Minibinder variants against a HIT family protein

A loop phenylalanine, next to an isoleucine, was the most distinctive residue of this site on a HIT family protein from the Terrabacteria group. The binder was a 77-residue miniprotein. All structures and binding changes here are a computational model's predictions, not observations.

Target: MCLFCRIIHQEIPSYKIYEDEHTYAFLDIFPMSKGHTLVVPKHHSEHVLEASDETIHRCFEVIKIITKHYDEVLKATGYNIVSNVHESSGQSVFHTHFHIIPRYKVDHHLFESFKQVKEQIDLFSLHQDIKL

Starting binder: MLPENVRFQLRIIKLRLGLSEEQYERLRNVAERHPDVSYLAPVEKELPDGKMEVHIRFVDKEGNIKEVIKMPRPPLQ

This is the structural model for those sequences.
């Protein structure tokens, strides 16, 4: 069983934030910000691109509940909502999950990883190769 | 002997990181030496060689770090 399945079944303890029939949410123990939360569907799929539309929809309903709550109790002023797919994006547990990363007005450091790539990219040529 | 919140945090760290009994006992002994510790805060560190290390910070209610225990992180799943 994957780590998150074991957490959902309470074989491994967690700092639970939310639970219903389909969805479980708990605090990340290596938080990128205060209140960094993982929202996971109880039905196992390896990443968001394999999850059913219904599963994804239910997770986002929970994300909305949690972020509305964090607006008040954490005074968060923004959020990054992230789901990593495969190891190259940083996915380390192969169970679909969404990160809620609360942001606060003076928190500049996370945006350093969202910089323009240094390599030159021929966008005209690329577009011809990949357009649908 | 240890406060309930500290025992809960030790259990989470043990099970989430897959610590050996020896590693777990090392953390328990530190907690017992510092009765003023309010919580444990794990921090993940990447070493220059690319290996991952975990630092377990023992923190008092004022936010002072009383002790730090470093250990290897198990390989990613």

The binder's first helix lay along target residues I12, P13, S14 and Y15, while two strands and a loop gathered near that phenylalanine, target F30. Each variant was built on the incumbent, the best design so far, and compared with it.

1. R73E left predicted affinity about the same. The binder's loop arginine had rested against target F30, whereas glutamate made no lasting contact, so that interaction seemed dispensable. The starting design remained the incumbent.

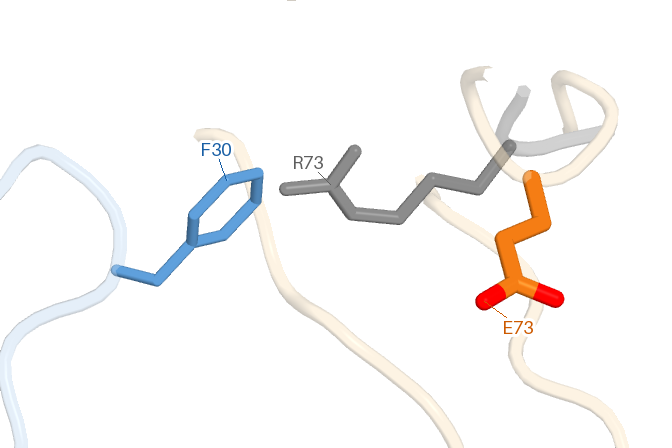
R73E beside target F30, with the old side chain gray, the new one orange and target residues blue, as in all close-ups. Only one of the repeated predictions is pictured each time, with dashes for its possible hydrogen bonds; the description keeps to bonds found in a majority of the models.

2. F8R was predicted to bind about as well and was not kept. In the first helix, the phenylalanine had leaned on target P13 and Y15. Arginine instead hydrogen-bonded to the backbone of target S14, while binder I12 lost touch with that serine. The polar gain may have offset the lost packing.

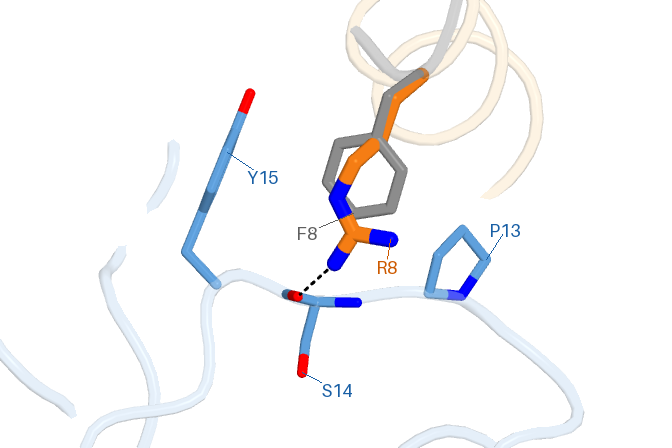
F8R with target P13, S14 and Y15.

3. R11V made no appreciable difference to predicted affinity. Both side chains met target P13 from the first helix, suggesting that this contact needed neither length nor positive charge. Arginine stayed.

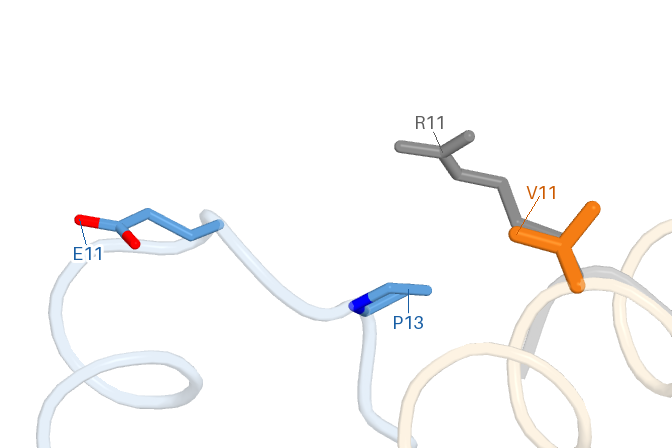
R11V with target E11 and P13.

4. With Q77G, predicted binding was essentially unchanged. The binder's terminal glutamine had only grazed target L3, S92, V93 and F94, so glycine, with no lasting contact, gave up little. The swap was dropped.

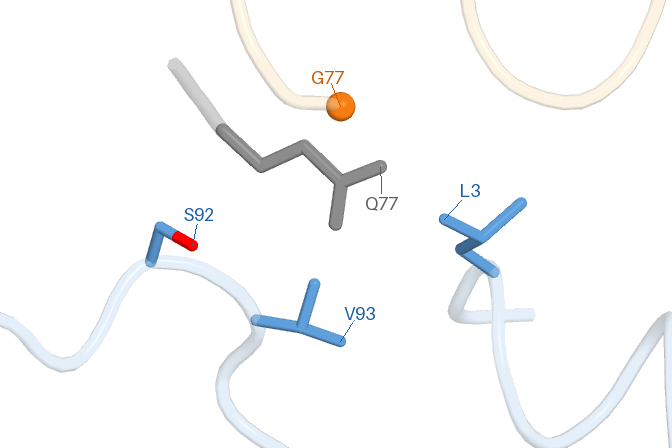
Q77G with target L3, S92 and V93.

5. E44L/L76Y was predicted to bind much like the incumbent, which stood. Leucine in the first strand met target F30 as glutamate had, and tyrosine took over the tail leucine's contact with target S92. Neither side chain found a new partner.

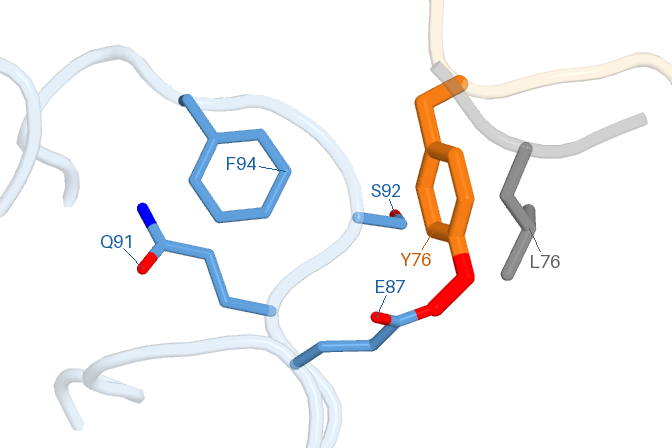
L76Y with target E87, Q91, S92 and F94.

6. R16I/L17P/V43W was predicted to bind far worse and was discarded. In the first helix, R16 had lain against target I7, I12 and I29, and L17 against target F30, which strand residue V43 only brushed. The variant could not be placed reliably. Proline lacks a backbone amide hydrogen and may have distorted the helix, but no swap was tested alone.

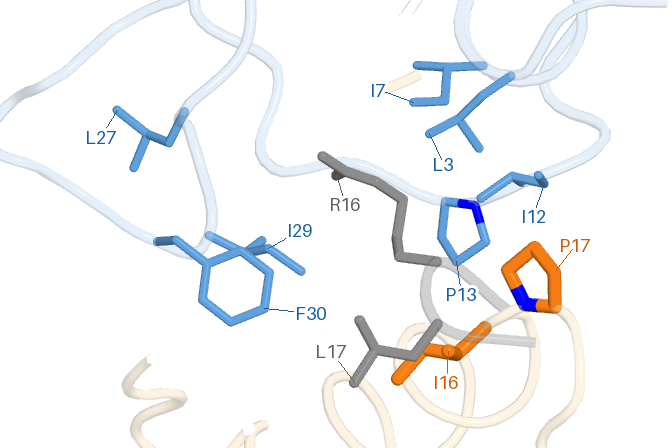
R16I and L17P, laid onto the earlier design's pose, with target I7, I12, I29 and F30.

7. P42V lowered predicted affinity and was set aside. The proline in the first strand had nestled against target I29 and F30, and with valine the binding position became uncertain. Since valine is also nonpolar, shape seemed the likelier problem.

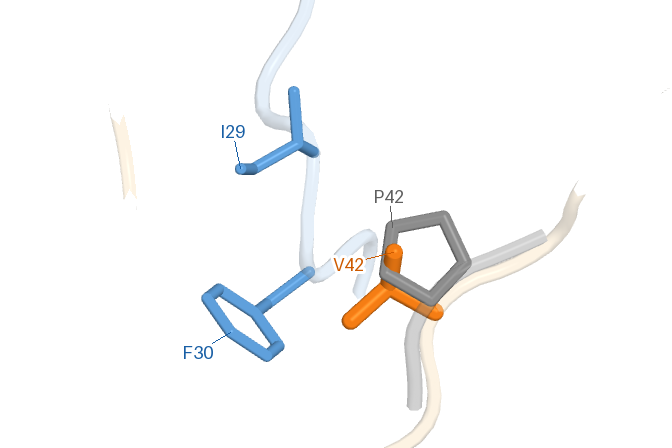
P42V with target I29 and F30.

8. For I12S/L15V/R26Q, predicted affinity was far lower, and the incumbent held. From the first helix, binder I12 had covered target P13, S14 and Y15, and L15 had met target I12 and P13. R26, in the second helix, had no lasting contact. No dependable complex emerged, plausibly because shrinking both interface side chains removed too much nonpolar surface.

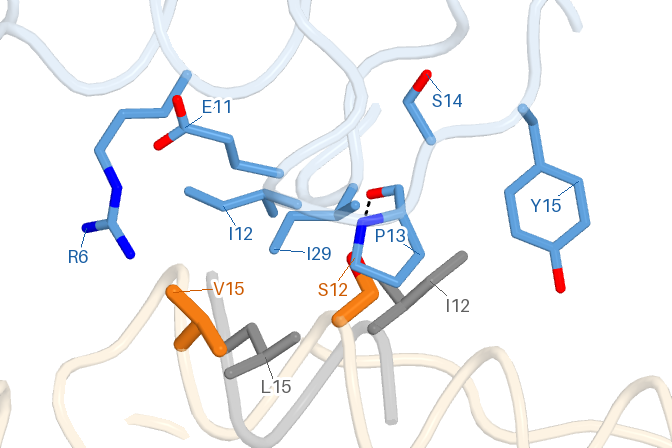
I12S and L15V with target I12, P13, S14 and Y15.

9. R11Q/I12Y/P42A was predicted to bind worse and was not retained. The swaps altered the helix face over target P13 and Y15 and the strand's contact with target I29 and F30, leaving the placement in doubt. Tyrosine may have been too bulky or alanine too small; their effects could not be separated.

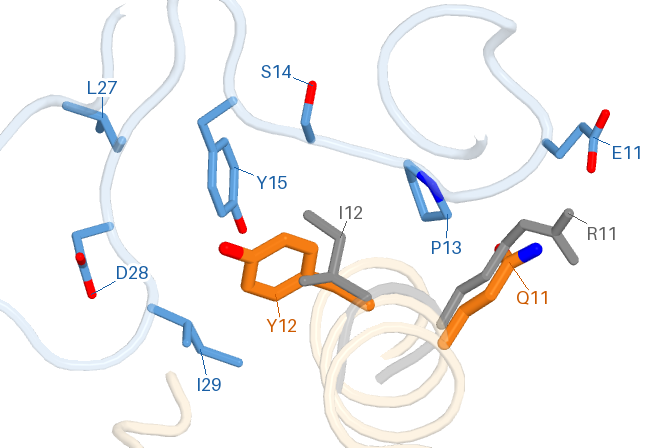
I12Y and R11Q with target P13, S14, Y15 and I29.

10. L17F gave lower predicted affinity. Leucine had reached target F30 from the first helix, but with phenylalanine there was no trustworthy arrangement of the chains. Aromatic rings can stack, yet this space may not have accommodated another. Leucine stayed.

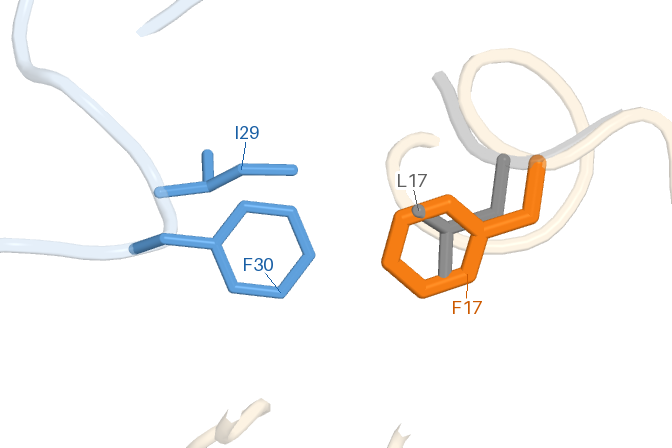
L17F with target I29 and F30.

11. Q9D/P42L was predicted to bind better and became the incumbent. In the first helix, glutamine had scarcely reached target Y15, whereas aspartate hydrogen-bonded to it, a natural pairing of carboxylate and tyrosine hydroxyl. Leucine kept the strand's contacts with target I29 and F30. Branching farther from the backbone, it may have fitted where valine had not. Either swap, or both, could have supplied the gain.

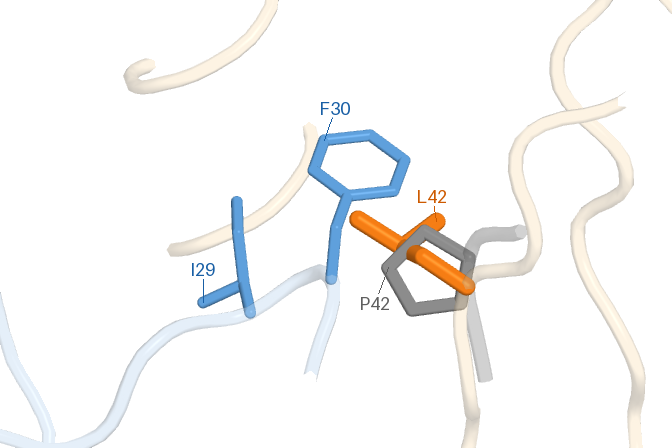
P42L with target I29 and F30.

12. F8V/V43L was predicted to bind worse than this new incumbent and was dropped. The helix phenylalanine had spread across target P13, S14 and Y15, while valine just grazed Y15. Strand position 43 remained marginal to target F30. Lost reach at position 8 was the likelier cause, consistent with the long arginine having been tolerated there.

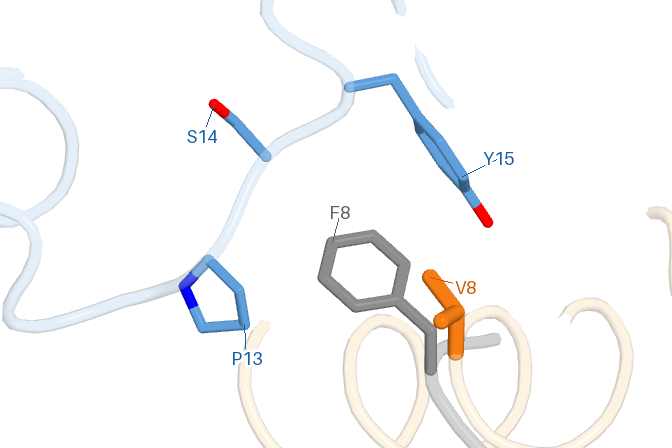
F8V with target P13, S14 and Y15.

13. R11L/V54I left predicted affinity roughly level. Leucine preserved the helix's contact with target P13, and isoleucine the second strand's contact with target F30. The added nonpolar surface brought no evident benefit, and neither swap was kept.

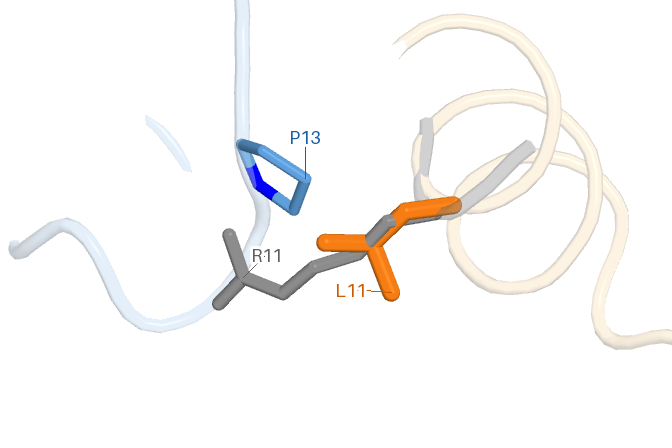
R11L with target P13.

14. I12E/L17I/L76M was predicted to bind far worse and was abandoned. Binder I12 had sat over target P13, S14 and Y15 and L17 against target F30, while the tail's L76 only skimmed target S92. The variant had no reliable placement. Putting a charge into a largely nonpolar contact was a plausible cause, though isoleucine could also have fitted poorly at position 17.

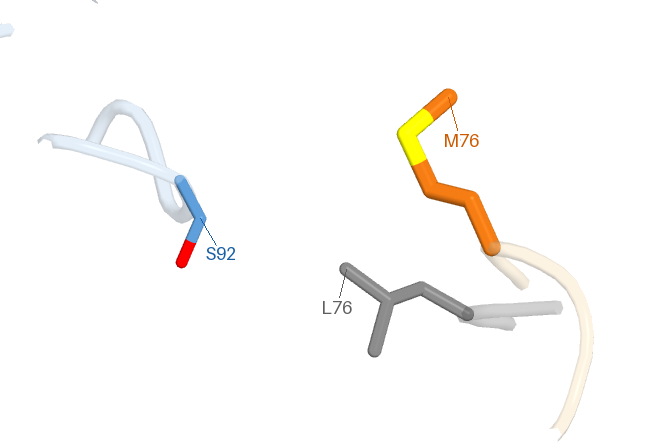
L76M, laid onto the earlier design's pose, with target S92.

15. With I12F/E44V, predicted affinity was far lower, and the incumbent stayed. The helix isoleucine had lain on target P13, S14 and Y15, and the strand glutamate on target F30; the new contacts could not be established. Alongside the tyrosine variant, this suggested little room for a ring at binder position 12, although E44V may have contributed.

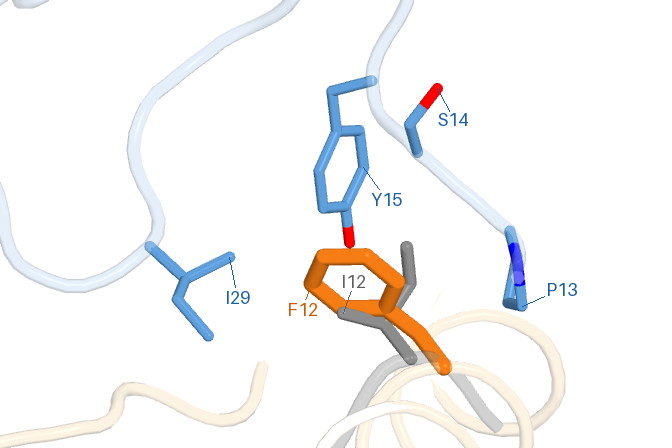
I12F with target P13, S14, Y15 and I29.

16. R11K was predicted to bind about equally well and was not adopted. Lysine kept both the positive charge and the contact with target P13, further evidence that this helix position was permissive.

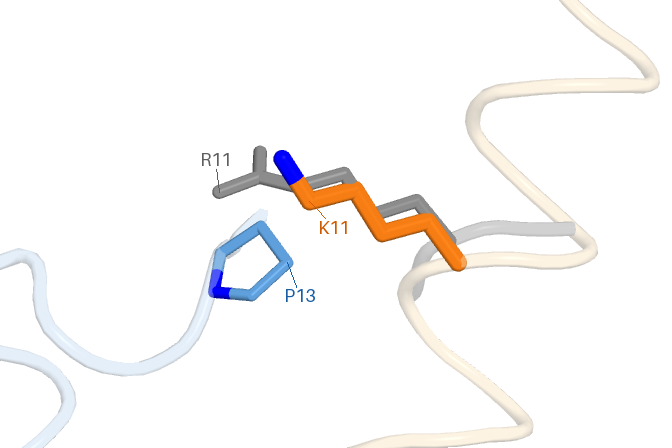
R11K with target P13.

17. L17K/L42V/E44D was predicted to bind far worse and was rejected. All the replaced residues had touched target F30, and L42 had also met target I29. No credible binding position remained. Adding charge in the helix while shortening the strand side chains probably spoiled the nonpolar surroundings of the ring, and valine at position 42 had already fared poorly alone.

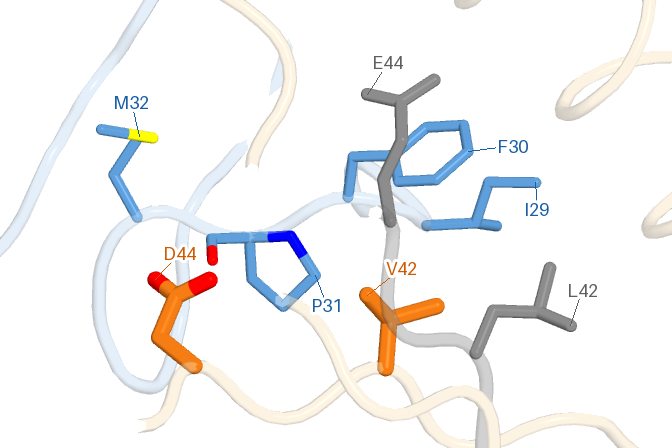
L42V and E44D with target I29, F30, P31 and M32.

18. R16Q was predicted to bind far better and became the incumbent. Arginine had stretched from the first helix across target I7, I12 and I29. Glutamine kept the contacts with I7 and I29 and added a hydrogen bond to the backbone of target P13, while binder L15 regained contact with target I12. A shorter, neutral amide apparently suited this spot, satisfying a backbone group without placing a charge among isoleucines.

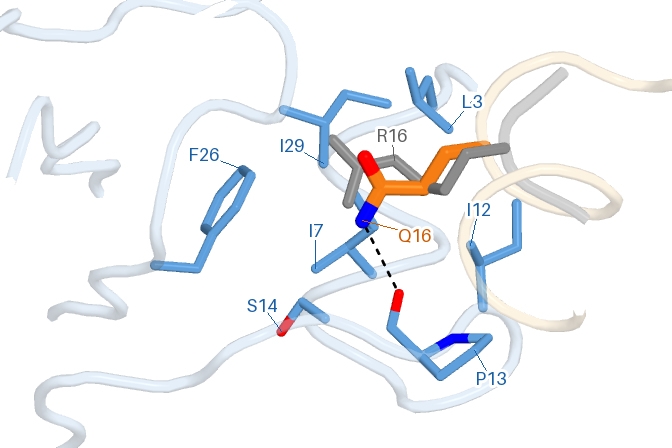
R16Q with target I7, I12, P13 and I29.

19. R11E/I12V/Y24F raised predicted affinity and was carried forward. In the first helix, glutamate still met target P13, and valine kept the contacts with target P13 and Y15 but not S14. Position 24, in the second helix, had no lasting target contact before or after. These contacts did not explain the gain, and no single swap could be credited.

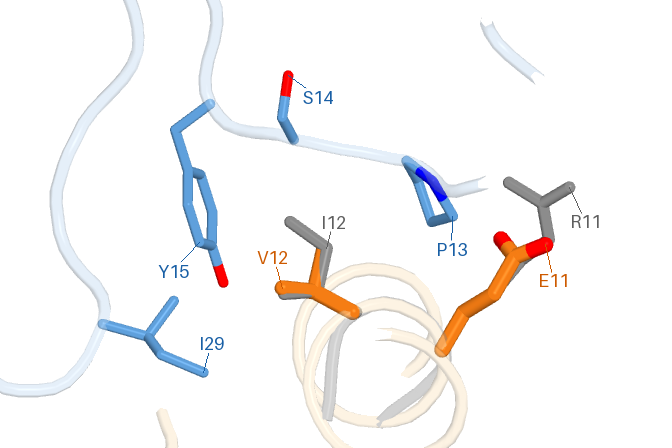
I12V and R11E with target P13, S14, Y15 and I29.

That variant was the best overall, carrying Q9D/R11E/I12V/R16Q/Y24F/P42L. It was predicted to bind far better than the starting design, with a confidently modelled interface.

Final binder: MLPENVRFDLEVIKLQLGLSEEQFERLRNVAERHPDVSYLALVEKELPDGKMEVHIRFVDKEGNIKEVIKMPRPPLQ

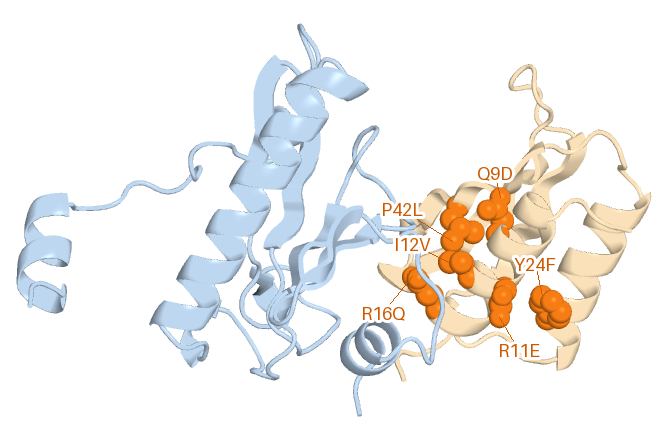
The final complex, with the target pale blue, the binder pale orange and side chains that differ from the start as orange spheres.

Along the target's P13 to Y15 loop, the predictions favored a close-fitting binder helix. Glutamine at binder position 16, hydrogen-bonded to the target backbone, gave the clearest single gain. Position 8 suited a large or long side chain, position 12 a compact aliphatic such as valine or isoleucine, and position 15 its original leucine. Aspartate at position 9 supplied a hydrogen bond to target Y15, though it was never tested alone.

Around target I29 and F30, the predictions favored leucine at binder position 17 and leucine or proline at 42, supported by residues 44 and 54. Binder positions 11, 73, 76 and 77 tolerated varied side chains. The clearest swaps to avoid were phenylalanine at 17 and valine at 42. Evidence from combined swaps also argued against aromatic, polar or charged residues at 12, proline, isoleucine or lysine at 17, and valine at 8 or 15.